Client: The target is a DUF3223 domain-containing protein from Stenotrophomonas, possibly just one domain of it: MIVIRFERIREDEDLGWLVDEYFDYIHDVADRMPPELRDFAVRSEHYQLQGKYSLHDSRMRSFAIRKEPTEGEGVSNATSVDVIFLDQLFEHEFSLHYGGVSSFVVTEGDLPTRRATDVLMHEISVLSKCNFRHVVRFDGGGGYAVEFSSFNRKLDLTVGN

The starting design is a 92-residue minibinder: LRFEYTPNPDATAIADILMEYGDDGLVKITIELTNDDGTTETIFYYKSVYVDGEVVFVLVDEDGNETYLTPEEEEAFLEALRELMTAVLDAN

Modelled complex:
């Protein structure tokens, strides 16, 4: 049972994260993404080793699965997933909203520690015209994979520090 | 704990699930069920705790009463959650 795996990003013992193949792919397929997803996927700041806009070394604080109410009798249920990441300094929350979700798989892995949801790296794929995948890998063997048709992101200052 | 979720467009009940992770690797789970008419009917609150080095789930009711789940009750909880979401839960 394969759940959470990168197709293009590699980890090398000596060289660290090998992302060139991934970014070549992302630039090649960027025109096939909705604008909000494209803008997120192409910007190195969301992948770099430091910075409040990067998922790297942030921690997944929460996820929410929401089934949207039907609008009238002929409207099917829509599913959204919201994931909130907290940076290491507890200064910012980075929120990702996935809409039109067709699949969501998440696990913390086998390490019941505070680092079980620390993000190592993440990867976006275009599956079809209206279907995309985001894979996020955690330190400790867990992560998530989500398939979706719409995307938004938001950076917020954490309250009550 | 592993969640696998595939939406069921035929489901009539709406369940919102919030999973919150603490610094210690423990979780809080809030489940809100919404009636067919759009009114909120029920909110369930679960949390995990350590008991002798193992993770155990606790149901917290509206009055703050805590009920520790047995392994059988935990399995039933995860299965009920899966059925509500029409998703596969794998508790490996």
């Amino acid at each position: 049972m394969i759940v959470i795996r990168f197709e293009r990003i590699r980890e090398d013992e000596d060289l660290g994260w090998l992302v060139d193949e991934y970014f070549d792919y992302i630039h090649d397929v960027a025109d096939r993404m909705p604008p909000e997803l494209r803008d997120f996927a192409v910007r190195s700041e969301h992948y770099q080793l430091q910075g409040k806009y990067s998922l790297h070394d942030s921690r997944m604080r929460s996820f929410a699965i929401r089934k949207e109410p039907t609008e009238g009798e002929g409207v099917s249920n829509a599913t959204s997933v919201d994931v909130i990441f907290l940076d290491q300094l507890f200064e910012h929350e980075f929120s990702l909203h996935y809409g039109g979700v067709s699949s969501f798989v998440v696990t913390e892995g086998d390490l019941p520690t505070r680092r079980a949801t620390d993000v190592l790296m993440h990867e976006i794929s275009v599956l079809s015209k209206c279907n995309f995948r985001h894979v996020v890998r955690f330190d400790g063997g867990g992560g998530y994979a989500v398939e979706f048709s719409s995307f938004n992101r938001k950076l917020d200052l954490t309250v009550g520090n | 704990l592993r969640f696998e979720y595939t939406p069921n467009p035929d489901a009539t009940a709406i369940a919102d699930i919030l999973m919150e992770y603490g610094d210690d690797g423990l979780v809080k789970i809030t489940i809100e069920l919404t009636n067919d008419d759009g009114t909120t009917e029920t909110i369930f609150y679960y949390k995990s705790v350590y008991v002798d080095g193992e993770v155990v789930f606790v149901l917290v009711d509206e009055d703050g009463n805590e009920t520790y789940l047995t392994p059988e009750e935990e399995e039933a909880f995860l299965e009920a959650l899966r059925e509500l979401m029409t998703a596969v839960l794998d508790a490996n």

Where does it sit?

Consultant: All structures and outcomes here are computed, and none is backed by experiment. The binder pairs with two exposed strand edges. Its first strand uses F3 and Y5 to form backbone hydrogen bonds with target V106 and F104. Its second pairs I17, M19 and Y21 with target I65, F63 and R61. Binder Y21 also nestles among target M60, F63, E108 and T117, and binder D23 forms a salt bridge with target R59.

Client: The first candidate combines F3I, A13G and A15D. What happens?

Consultant: F3 rests against target V106, while A13 grazes target K67 and A15 grazes target I65 and K67. Predicted affinity decreases, so the start remains the running best. I3 keeps the old contacts and D15 gains a backbone bond to target K67, but binder I14 leaves that lysine. A smaller side chain at 3, a flexible glycine or the new charge could each be responsible.

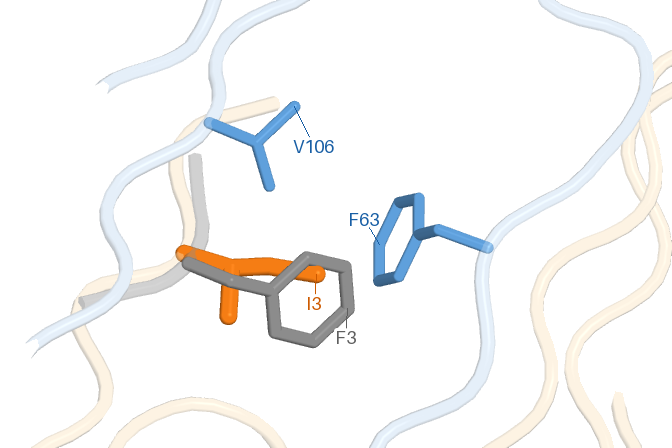
F3I beside target F63 and V106, with the old side chain gray, the new one orange and target residues blue. Here and below, any dashes link polar atoms that lie close in one sampled model; the text counts only contacts that most of the models share.

Client: What about L1E?

Consultant: The backbone of this terminal leucine hydrogen-bonds to target T107. With glutamate, predicted affinity increases, and L1E is carried forward. The binder shifts, E1 has no stable partner, and the first strand loses contacts, while binder V88 gains a backbone bond to target K67. These changes do not readily explain the gain.

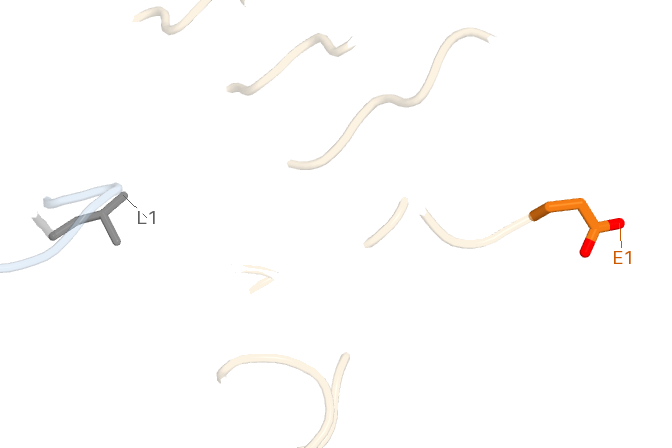
L1E, with the old binder overlaid on the new pose and no target residue near enough to draw.

Client: And S48Y, in the fourth strand?

Consultant: S48 has no lasting contact with the target. The mutation brings a large increase in predicted affinity and joins the running best. Y48 lies against target P112, and in the shifted pose binder R2 returns to target T107, while F3 regains its backbone bond to target V106 and meets target I65. Aromatic rings stack well on proline, so tyrosine probably supplies an anchor that serine is too short to provide.

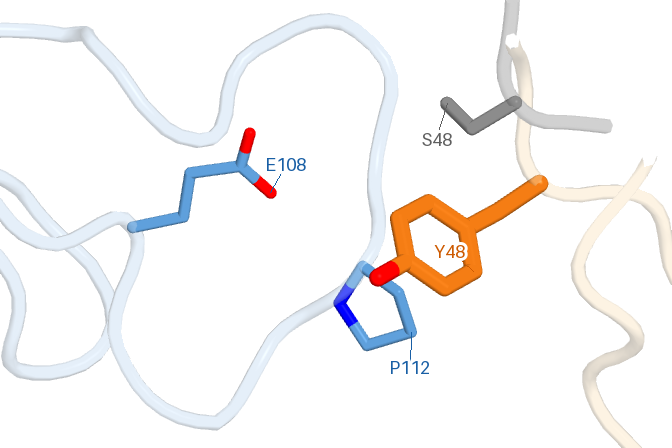
S48Y near target E108 and P112, with the old binder overlaid on the new pose.

Client: How does D37E fare?

Consultant: D37 sits in a loop with no regular target partner. Predicted affinity decreases sharply. E37 finds no partner either, but the binder moves, undoing those contacts of R2 and F3. The effect seems indirect, perhaps through loop geometry.

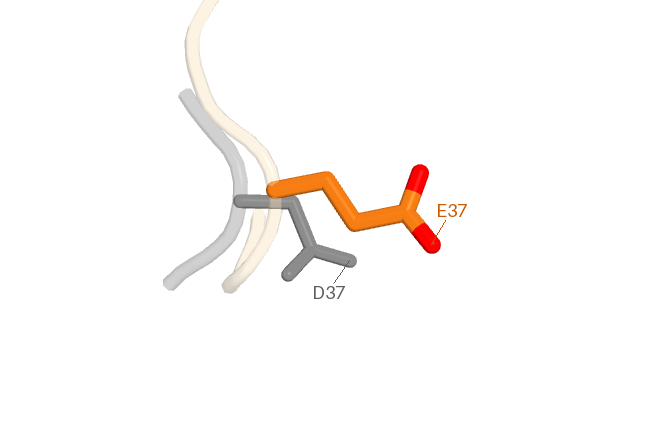
D37E, with no target residue close enough to show.

Client: What does R2E do?

Consultant: R2, in the first strand, leans on target T107. Predicted affinity is essentially unchanged, and the running best keeps arginine. E2 touches target V105 as well as T107. Tolerance of a charge reversal suggests that charge matters little here.

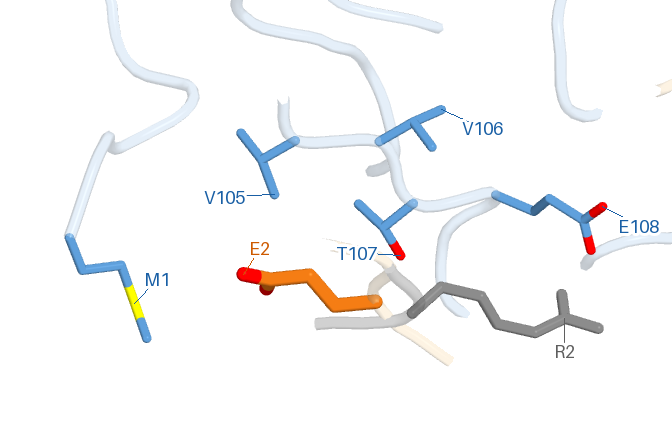
R2E with target M1, V105, V106, T107 and E108.

Client: And L89I, in the helix?

Consultant: L89 contacts target I65. This candidate shows a decrease in predicted affinity. I89 instead meets target V101 through F104, in a shifted pose that again costs binder R2 and F3 their contacts. Isoleucine branches closer to the backbone, so its shape may fit less well despite similar hydrophobicity.

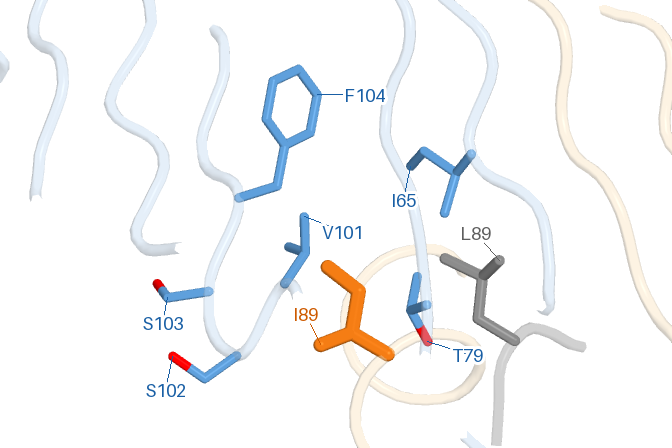
L89I with target I65, T79 and V101 through F104, the old binder overlaid on the new pose.

Client: Suppose M19F, Y48W and Y50S come together?

Consultant: M19 lies against target F63, Y48 against target P112, and Y50 brushes target T113. Together the mutations decrease predicted affinity greatly. F19 keeps methionine's contacts, but the pose changes and neither W48 nor S50 holds on to the target. Losing the proline contact is a plausible cause, though no mutation is isolated.

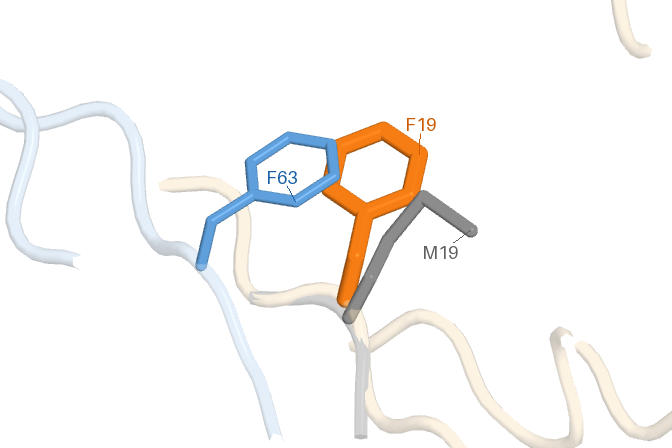
M19F next to target F63.

Client: What about A15E alone?

Consultant: A15, in the second strand, touches target K67 and pairs with its backbone. There is a large decrease in predicted affinity. E15 retains both interactions, so the contacts offer no explanation. The candidate containing A15D also lost ground, which suggests that acids suit this position poorly, even beside a lysine.

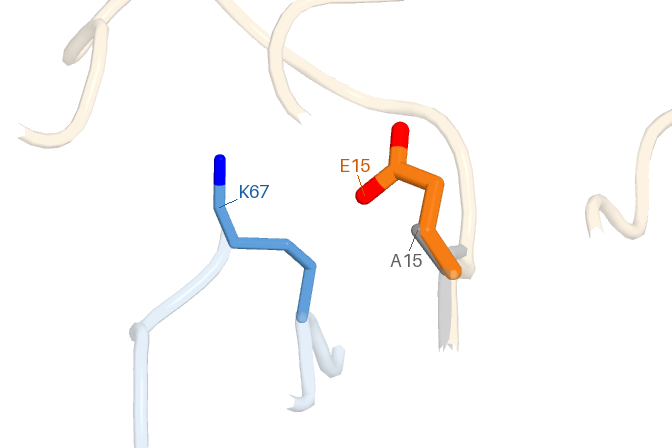
A15E next to target K67.

Client: How about N8Q?

Consultant: The loop residue N8 makes a backbone hydrogen bond to target K67. Predicted affinity holds about level, and N8 stays. Q8 only skims the lysine, so that bond probably contributes little.

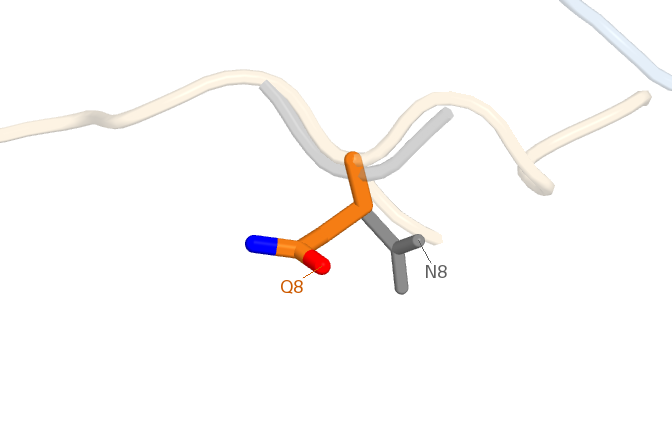
N8Q, with no target residue within drawing range.

Client: And M19Q?

Consultant: M19 both pairs with the backbone of target F63 and presses against that residue. Predicted affinity decreases steeply. The binder can no longer be placed reliably, so no new contacts can be assigned. Glutamine is similar in size but polar, which suggests that this position needs a hydrophobic side chain.

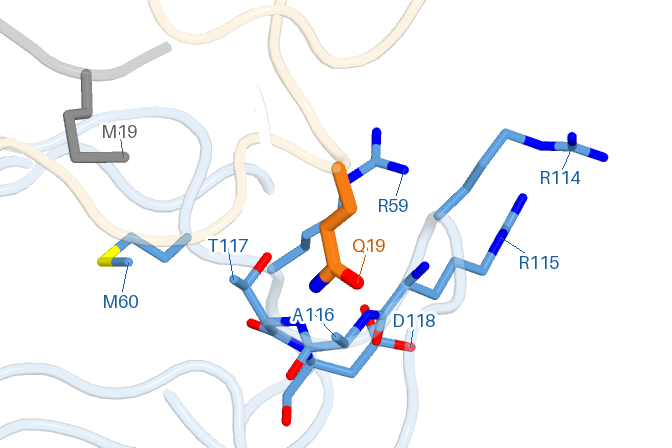
M19Q overlaid on the earlier design's pose, with target R59, M60 and R114 through D118.

Client: What comes of E1W, V55A and L89Y?

Consultant: E1 has no settled contact, V55 lightly touches target P112, and L89 sits on target I65. The combination gives a large decrease in predicted affinity. W1 engages target V106, T107 and E108, and A55 settles against target P112. However, Y89 loses its hold and binder A15 no longer pairs with target K67. Those losses may outweigh the gains, consistent with L89I, but the blame cannot be assigned to one mutation.

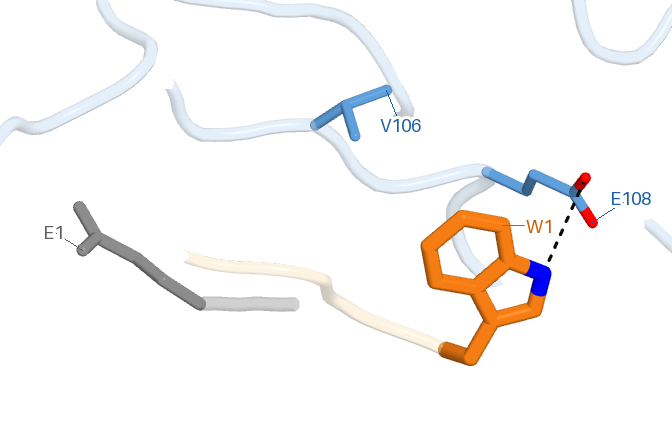
E1W near target V106 and E108, with the old binder overlaid on the new pose.

Client: What about E1L, R2E and Y48K?

Consultant: In the running best, E1 is still unpartnered, R2 touches target T107 and Y48 touches target P112. Predicted affinity increases, and all three are carried forward. L1 pairs with the backbone of target E108, and E2 contacts target I2 and T107. K48 forms a salt bridge with target E108, hydrogen-bonds to target G109 and T113, and still lies along target P112. Binder G25 and V27 also reach target T113. Lysine may suit this loop because its hydrocarbon stem covers the proline while its charged tip meets the glutamate, although its contribution is not isolated.

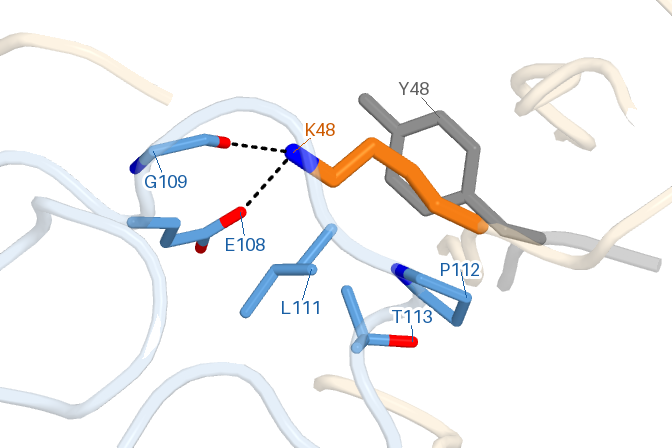
Y48K with target E108, G109, L111, P112 and T113.

Client: From there, what does E2S do?

Consultant: E2 touches target I2 and T107 and bonds to the backbone of that isoleucine. No clear change in predicted affinity follows, so E2 remains. S2 keeps both neighbors and hydrogen-bonds to target T107 instead, apparently an even trade.

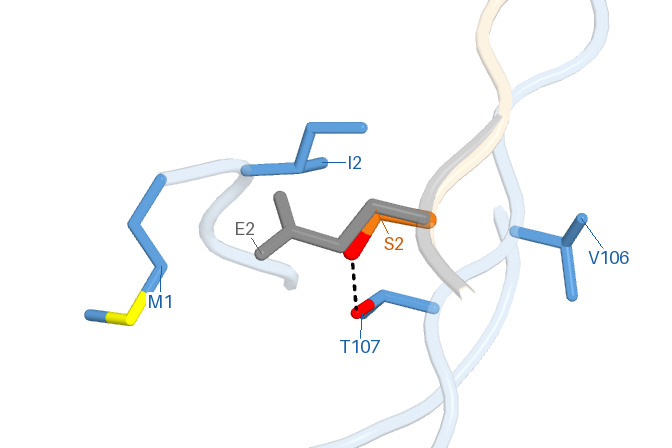
E2S with target M1, I2, V106 and T107.

Client: And T12L?

Consultant: T12, in a loop, makes a backbone hydrogen bond to target N77. Predicted affinity stays about the same, leaving the running best unchanged. L12 rests on target V75, and that hydrophobic contact may offset the lost bond.

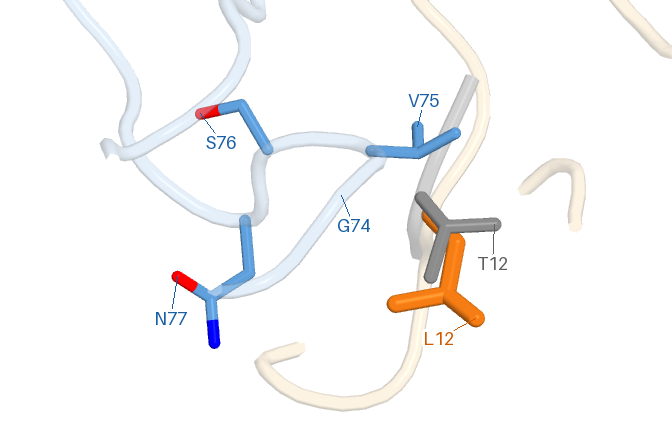
T12L beside target G74, V75, S76 and N77.

Client: How do M19L, Y21W and K47N fare together?

Consultant: M19 contacts target F63, Y21 lies among target M60, R61, F63, E108 and T117, and K47 just reaches target T113. They decrease predicted affinity and are not kept. L19 and W21 preserve the old contacts, with W21 adding target S62, but binder N47, G25 and V27 all lack contact with target T113. The bulkier tryptophan might disturb the fit against that loop, though either other mutation could be responsible.

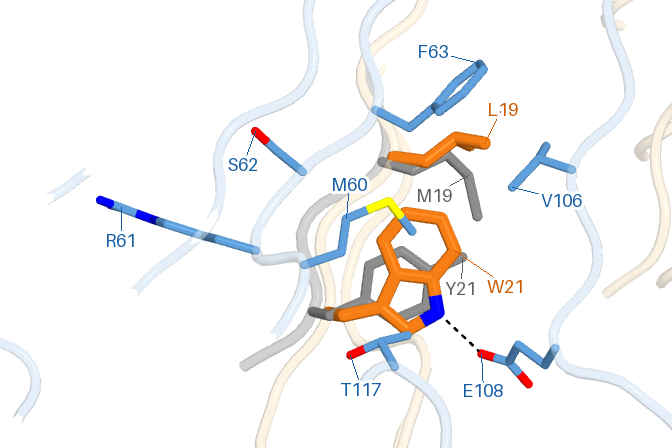
Y21W and M19L with target M60 through F63, V106, E108 and T117.

Client: Which design is best overall?

Consultant: The candidate made with E1L, R2E and Y48K: LEFEYTPNPDATAIADILMEYGDDGLVKITIELTNDDGTTETIFYYKKVYVDGEVVFVLVDEDGNETYLTPEEEEAFLEALRELMTAVLDAN

Position 1 is leucine again, so it differs from the start only by R2E and S48K, yet its predicted affinity is far higher and its interface is confidently modelled.

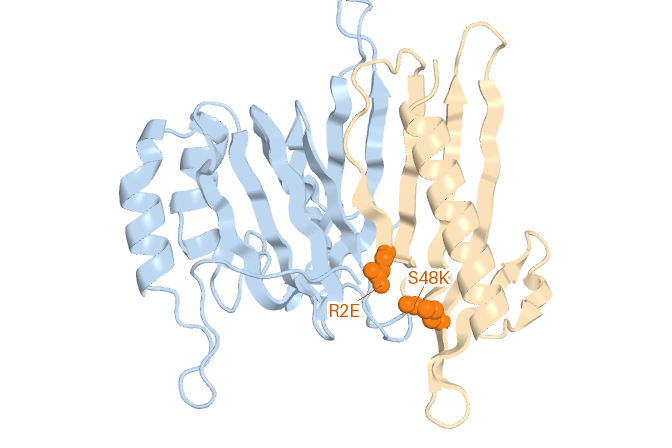
The whole final complex, with the target pale blue, the binder pale orange and side chains that differ from the start as orange spheres.

Client: So what does this target want from a binder?

Consultant: The predictions favor backbone pairing along both strand edges, through binder positions 1, 3 and 5 on one side and 15, 17, 19 and 21 on the other. They favor alanine at 15, hydrophobic methionine at 19 against target F63, and leucine at 89 against target I65. The best design also retains aromatic F3 and Y21, which are only varied alongside other mutations, and acidic D16 and D23 facing target R66 and R59.

At binder position 48, they favor a side chain that reaches target P112: tyrosine does, and lysine also engages target E108. Binder positions 2, 8 and 12 tolerate the substitutions tried. The predictions argue against an acid at 15, polar glutamine at 19, and assuming that conservative swaps such as D37E or L89I are harmless.